# Edits to a minibinder against an IS200/IS605 family transposase

A phenylalanine on a helix near the C-terminal end of the target, a bacterial IS200/IS605 family transposase, stood out at this site. Several hydrophobic side chains of the 93-residue starting minibinder gathered around its ring.

Target sequence: MHTYTSNAIHLVFATKDRKRTIDDEIRPRVHAYLGGIAKSIGCIPVSIGGVADHTHGLIVIPARLALADVVKRLKVGSTNWIRDTAPSRRSFEWQRGYGAFSVSRSAWPSVVRYIEAQEAHHRKRTFAEEYVKLLEAHRIEYDPAFLWA

Starting binder sequence: MSTKEQYERIFERLKEAMRENFPDETVRYIIDAIEELLEKQNYPLFVAGFFMGGAIYGGPDKAESDDEDLRAFSRVFKVFLEEVEEVERRARR

Backbone model:
């Protein structure tokens, strides 16, 4: 039995009311800044991506850090930075809450591809589109034979 | 009640809520994806998908939003949460 672990987490959080405020101009900088915060607190940002109204990250979180604390650091730090980049962004907010899945190593490539494919920044995706794509990204990880035995 | 029966009941209630709140094409698309998961008994992914939707669409807190998509999802997600909590409550007995 191993006595220490780190968790790879697929993390999702959205702009308040899905406002499309992470536009093409700032989006790469927002993702880079989030990666920087993750590194500074001891996480490994494997992939960070998203669209104008929500962000995805595959982040390795060491066992000593609580997931909620990591999310808070990412949200607070990026909010302050985004607001400081331009007067037009002074009202930026993240939506309260987040989604998180543990991701096995076998699913890393599929989840990374999903996150990297989030560059469709011009139109709002429907819930149905997001739901099906998310399920496809995680399908192997949730094999019923392993989950229900 | 078996685990399978519990999740089938959640799905039936969820279909009713979706038909009341989303366009027919959207409902069909979601139902097809969930049916595949349930046939393979992948209940954790079924549940996780809706919680990720909550993270993106603001969960149950948007029933009074000006945005039609947020209102629709909020009402459906509230039904989902109520059914999942009922399953968890029974499992704790």
């Amino acid at each position: 039995m191993h006595t220490y672990t780190s968790n790879a987490i697929h993390l999702v959080f959205a702009t308040k009311d899905r406002k499309r405020t992470i536009d093409d101009e700032i989006r790469p900088r927002v993702h880079a800044y989030l990666g920087g915060i993750a590194k500074s607190i001891g996480c490994i940002p494997v992939s960070i991506g998203g669209v104008a109204d929500h962000t995805h990250g595959l982040i390795v979180i060491p066992a000593r850090l609580a997931l909620a604390d990591v999310v808070k650091r990412l949200k607070v730090g990026s909010t302050n930075w985004i607001r400081d980049t331009a007067p037009s962004r002074r009202s930026f907010e993240w939506q309260r809450g987040y989604g998180a899945f543990s991701v096995s190593r076998s699913a890393w490539p599929s989840v990374v591809r999903y996150i990297e494919a989030q560059e469709a920044h011009h139109r709002k995706r429907t819930f149905a589109e997001e739901y099906v794509k998310l399920l496809e990204a995680h399908r192997i990880e949730y094999d019923p034979a392993f989950l229900w035995a | 009640m078996s685990t399978k029966e519990q999740y089938e009941r959640i799905f039936e209630r969820l279909k009713e809520a979706m038909r009341e709140n989303f366009p027919d094409e959207t409902v069909r698309y979601i139902i097809d994806a969930i049916e595949e998961l349930l046939e393979k008994q992948n209940y954790p992914l079924f549940v996780a998908g809706f919680f990720m939707g909550g993270a993106i669409y603001g969960g149950p807190d948007k029933a009074e939003s000006d945005d039609e998509d947020l209102r629709a999802f909020s009402r459906v997600f509230k039904v989902f949460l109520e059914e999942v909590e009922e399953v968890e409550r029974r499992a704790r007995r």

That phenylalanine, F127, met the binder's I30, F50, Y57 and F73. All structures and outcomes described here were computed from models of the interface, not measured. Each design made one edit to the parent sequence, the best design up to that point.

## Y29W

Tryptophan replaced Y29 in binder helix 2, where the tyrosine had rested on the target's A128 and V132. Relative to the parent sequence, Y29W was predicted to bind far worse. No reliable bound arrangement emerged, though the result suggested that this patch suited the particular shape of tyrosine.

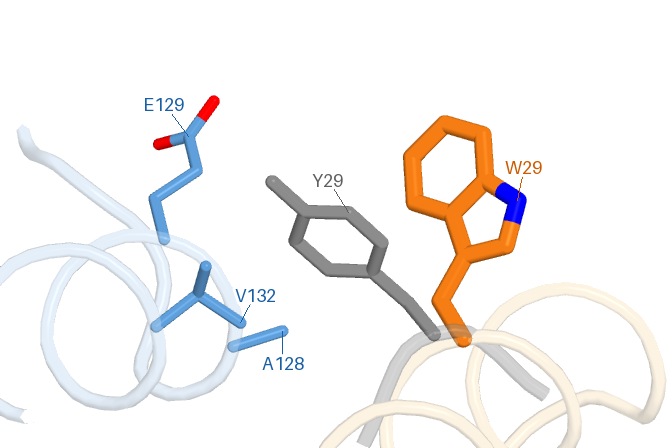
Y29W laid onto the parent's pose, with the old side chain gray, the new one orange and target residues A128, E129 and V132 blue. Only one of the repeated predictions is pictured each time, with dashes for its possible hydrogen bonds; the description keeps to bonds found in a majority of the models.

## P44V

P44, in binder helix 3, only grazed the target's W148 and was changed to valine. The modelled interaction lost much of its strength against the parent sequence. The binder could not be placed with confidence, a result that the proline's marginal contact did not explain.

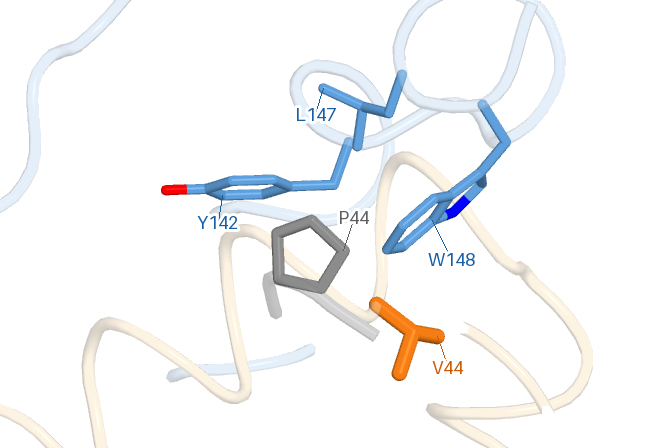
P44V overlaid on the parent's pose near target residues Y142, L147 and W148.

## F73I

Isoleucine took the place of F73, which reached from binder helix 4 to the target's F127. In the prediction, this variant seemed to bind far less strongly than the parent sequence. Its position on the target was uncertain. A shorter, branched side chain probably could not reproduce the contact between the rings.

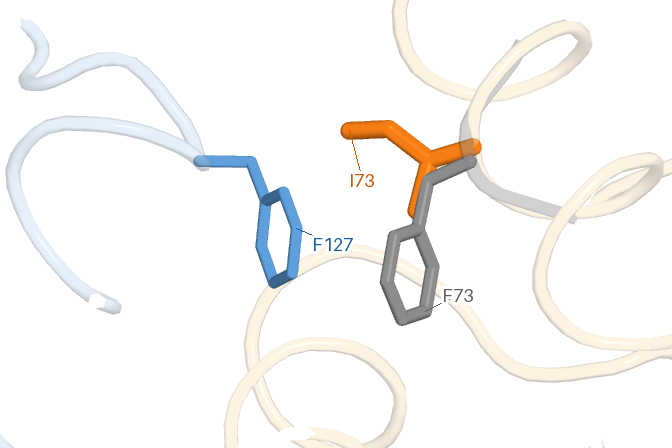
F73I superimposed on the parent's pose beside the target's F127.

## G53M

G53 in binder helix 3, which scarcely reached the target's F127, became methionine. The binder bearing G53M was predicted to stick better than the parent sequence. M53 lay against the target's F127, E130, Y131 and L134, probably filling space that glycine had left empty with a flexible, nonpolar side chain that also suits a helix.

Elsewhere, binder D69 gained a salt bridge to target K124, while binder Y57 lost its hydrogen bonds to the target backbone at R125 and T126. G53M was carried forward.

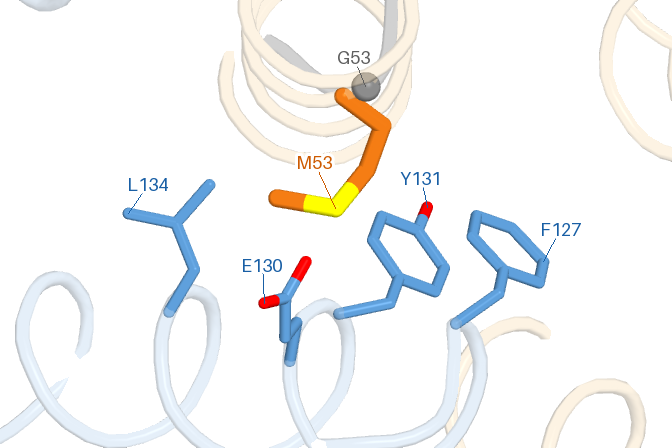
G53M among target residues F127, E130, Y131 and L134.

## Y29L

Leucine was substituted for the binder's Y29, which still covered the target's A128 and V132. Judged against the parent sequence, Y29L conferred greatly diminished predicted binding. The model gave no trustworthy placement. With both leucine and tryptophan faring poorly, hydrophobicity alone appeared insufficient here, and tyrosine's dimensions or hydroxyl may have mattered.

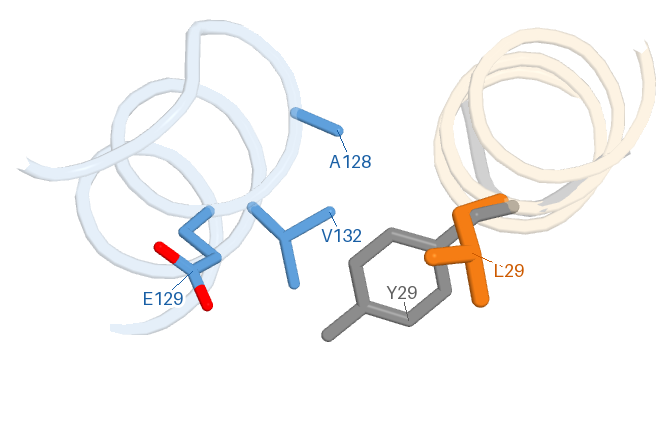
Y29L laid onto the parent's pose by target residues A128, E129 and V132.

## I34R

This design put arginine in place of I34, a residue of binder helix 2 that leaned on the target's Y131. Relative to the parent sequence, I34R was expected to bind much more weakly. No dependable complex was obtained. One likely cost was the burial of a charge beside a largely nonpolar stretch of the target helix.

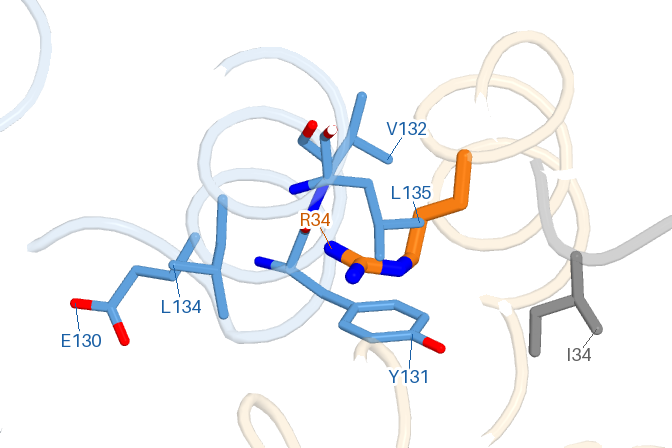
I34R overlaid on the parent's pose, facing target residues including Y131, L134 and L135.

## A55D

A55 in binder helix 3 sat against the target's loop residue Y98 and was changed to aspartate. The computed interaction fell far below the strength of the parent sequence. D55 touched target Y98 and G99, but binder M52 lost its contact with G99, and binder K62 lost its hydrogen bond to target Q95. The carboxylate may have been too shielded from water here, and it seemed to unsettle its neighbours.

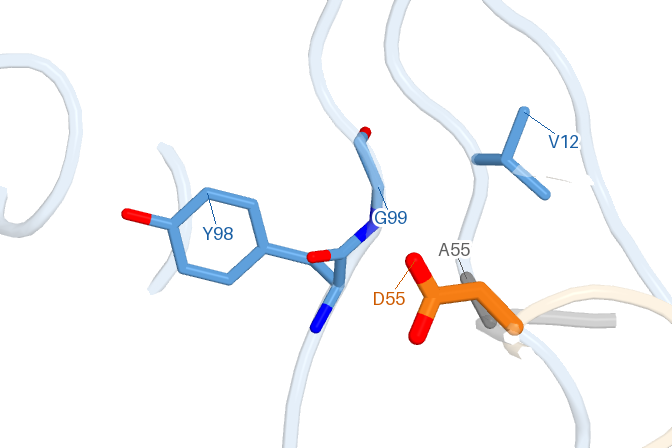
A55D with target residues V12, Y98 and G99.

## L45W

Tryptophan replaced L45 in binder helix 3, which nestled against the target's L135, H138 and R139. As modelled, the variant appeared to bind less strongly than the parent sequence. W45 kept target H138 and reached F101 but gave up L135 and R139, and the salt bridge from binder D69 to target K124 disappeared. The indole was probably too bulky for the leucine's place along the target helix.

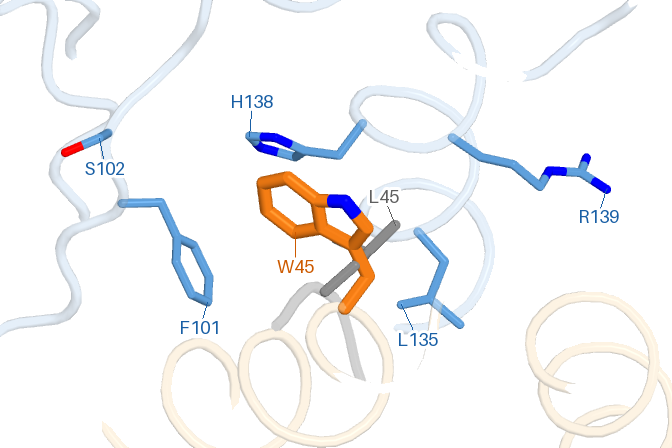
L45W beside target residues including F101, L135, H138 and R139.

## I30E

I30 in binder helix 2, in contact with the target's F127, A128 and Y131, became glutamate. The binder bearing I30E was predicted to hold the target far worse than the parent sequence did. Its bound position was unresolved. Glutamate presumably removed a close hydrophobic fit and brought a charge up against aromatic rings.

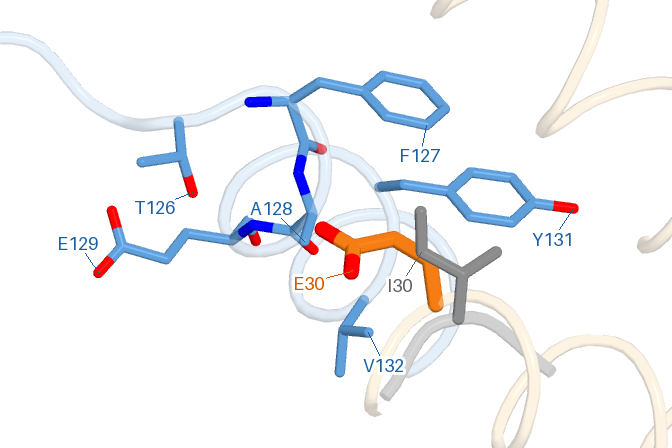
I30E superimposed on the parent's pose near target residues including F127, A128 and Y131.

## A33W

A33 in binder helix 2 lightly brushed the target's V132 and L135 and was exchanged for tryptophan. Judged against the parent sequence, the edit sharply reduced predicted binding. No convincing placement was found. The gap between the helices probably had room for a methyl group but not for an indole.

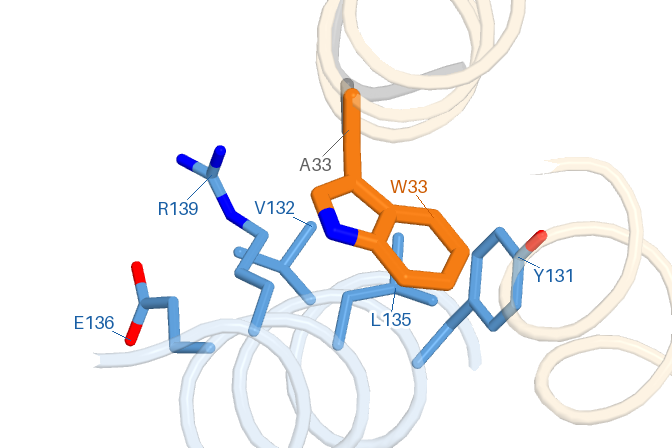
A33W laid onto the parent's pose opposite target residues including V132, L135 and R139.

## F22Y

This edit added a hydroxyl to F22, a binder loop residue that touched the target's F127. Relative to the parent sequence, F22Y was predicted to bind better. Y22 kept the contact with F127, and binder A55 gained one with target V12. No new hydrogen bond to the target appeared, so the contacts did not clearly explain the gain. F22Y joined G53M in the parent sequence.

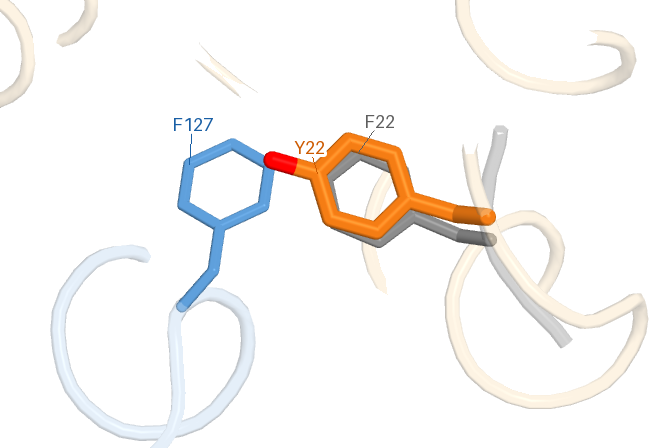
F22Y next to the target's F127.

## G58H

Histidine replaced G58, a binder loop residue in glancing contact with the target's Q95. The modelled interaction was far weaker than that of the parent sequence. The complex was too uncertain to interpret, but the loop leaving helix 3 may have needed glycine's small size or backbone freedom.

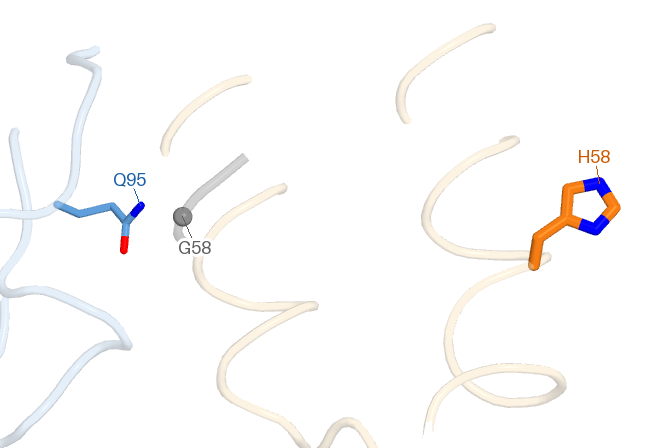
G58H overlaid on the parent's pose near the target's Q95.

## I30F

The binder's I30, set against the target's F127, A128 and Y131, was changed to phenylalanine. The prediction suggested that this variant bound far less strongly than the parent sequence. F30 retained only Y131, although binder M18 now reached target F127. Together with I30E, this implied that the position needed a compact shape as well as a nonpolar surface.

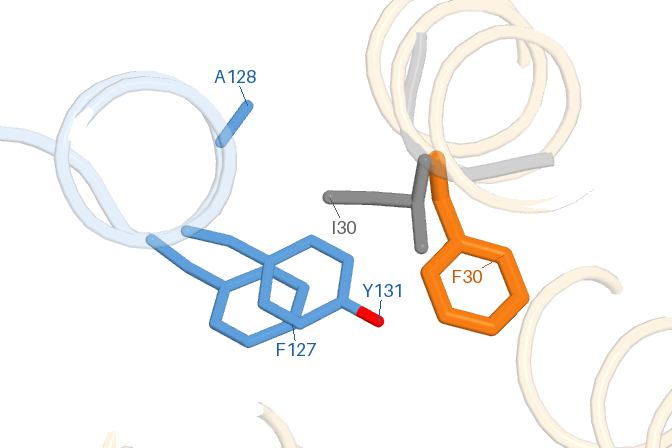
I30F with target residues F127, A128 and Y131.

## T26D

T26 in binder helix 2, just within reach of the target's A128, became aspartate. The binder bearing T26D was expected to stick better than the parent sequence. D26 settled against A128, and binder A33 made fuller contact with target V132. Because A128 lay near the start of a target helix, where negative charge is often favourable, electrostatics may have helped, although no new salt bridge or hydrogen bond appeared. T26D was kept.

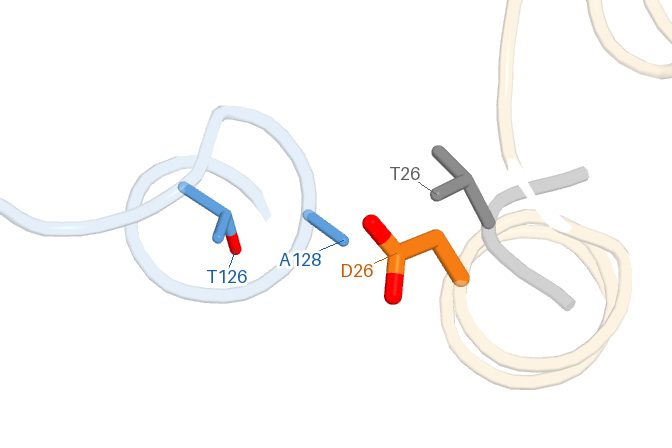
T26D beside target residues T126 and A128.

## P44K

Lysine replaced the binder's P44, which in this parent skimmed the target's F101. Judged against the parent sequence, P44K conferred essentially no change in predicted binding and was not adopted. K44 likewise only skimmed F101, so proline did not appear essential. Valine's branched shape may have suited this helix less well than lysine did, but the two edits were made on different parents.

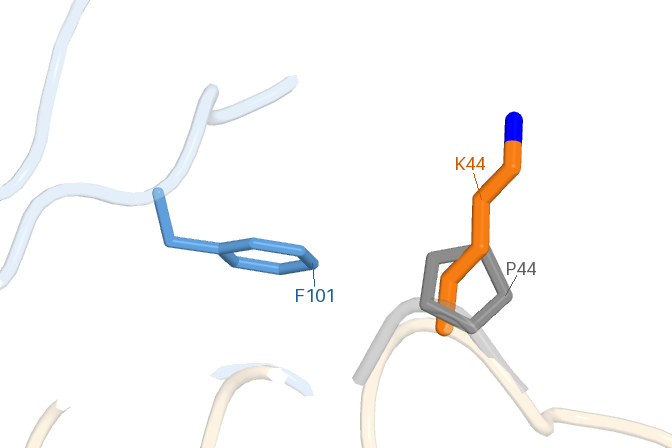
P44K near the target's F101.

## The design carrying F22Y, T26D and G53M

The best design combined these edits. Its modelled interface was confident, and its predicted binding was far better than that of the starting binder.

Final binder sequence: MSTKEQYERIFERLKEAMRENYPDEDVRYIIDAIEELLEKQNYPLFVAGFFMMGAIYGGPDKAESDDEDLRAFSRVFKVFLEEVEEVERRARR

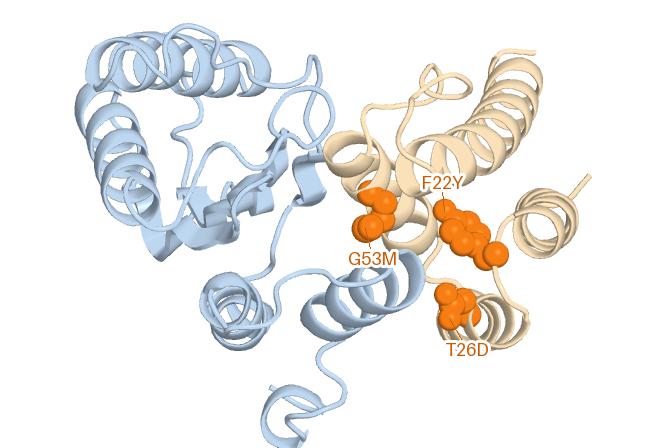
The whole final complex, with the target pale blue, the binder pale orange and the side chains from F22Y, T26D and G53M as orange spheres.

## What the target wanted from a binder

The predictions favoured a hydrophobic enclosure around the target's F127, built from aromatic rings at binder positions 22, 50, 57 and 73, isoleucine at 30 and methionine at 53. Along the same target helix, they preferred aspartate at binder position 26, tyrosine at 29, a small side chain at 33 and aliphatic ones at 34 and 45.

Other contacts in the final model were not tested by direct edits. Binder M52 and I56 covered the target's strands around V12, while binder K62 and E36 formed salt bridges with target D17 and R139, respectively.

The predictions disfavoured the charges tried at binder positions 30, 34 and 55, added rings at 30, 33, 45 and 58, aliphatic replacements at 29 and 73, tryptophan at 29 and valine at 44. A lightly touching residue was no guarantee of spare room, and the favoured edits all preserved the existing hydrophobic contacts.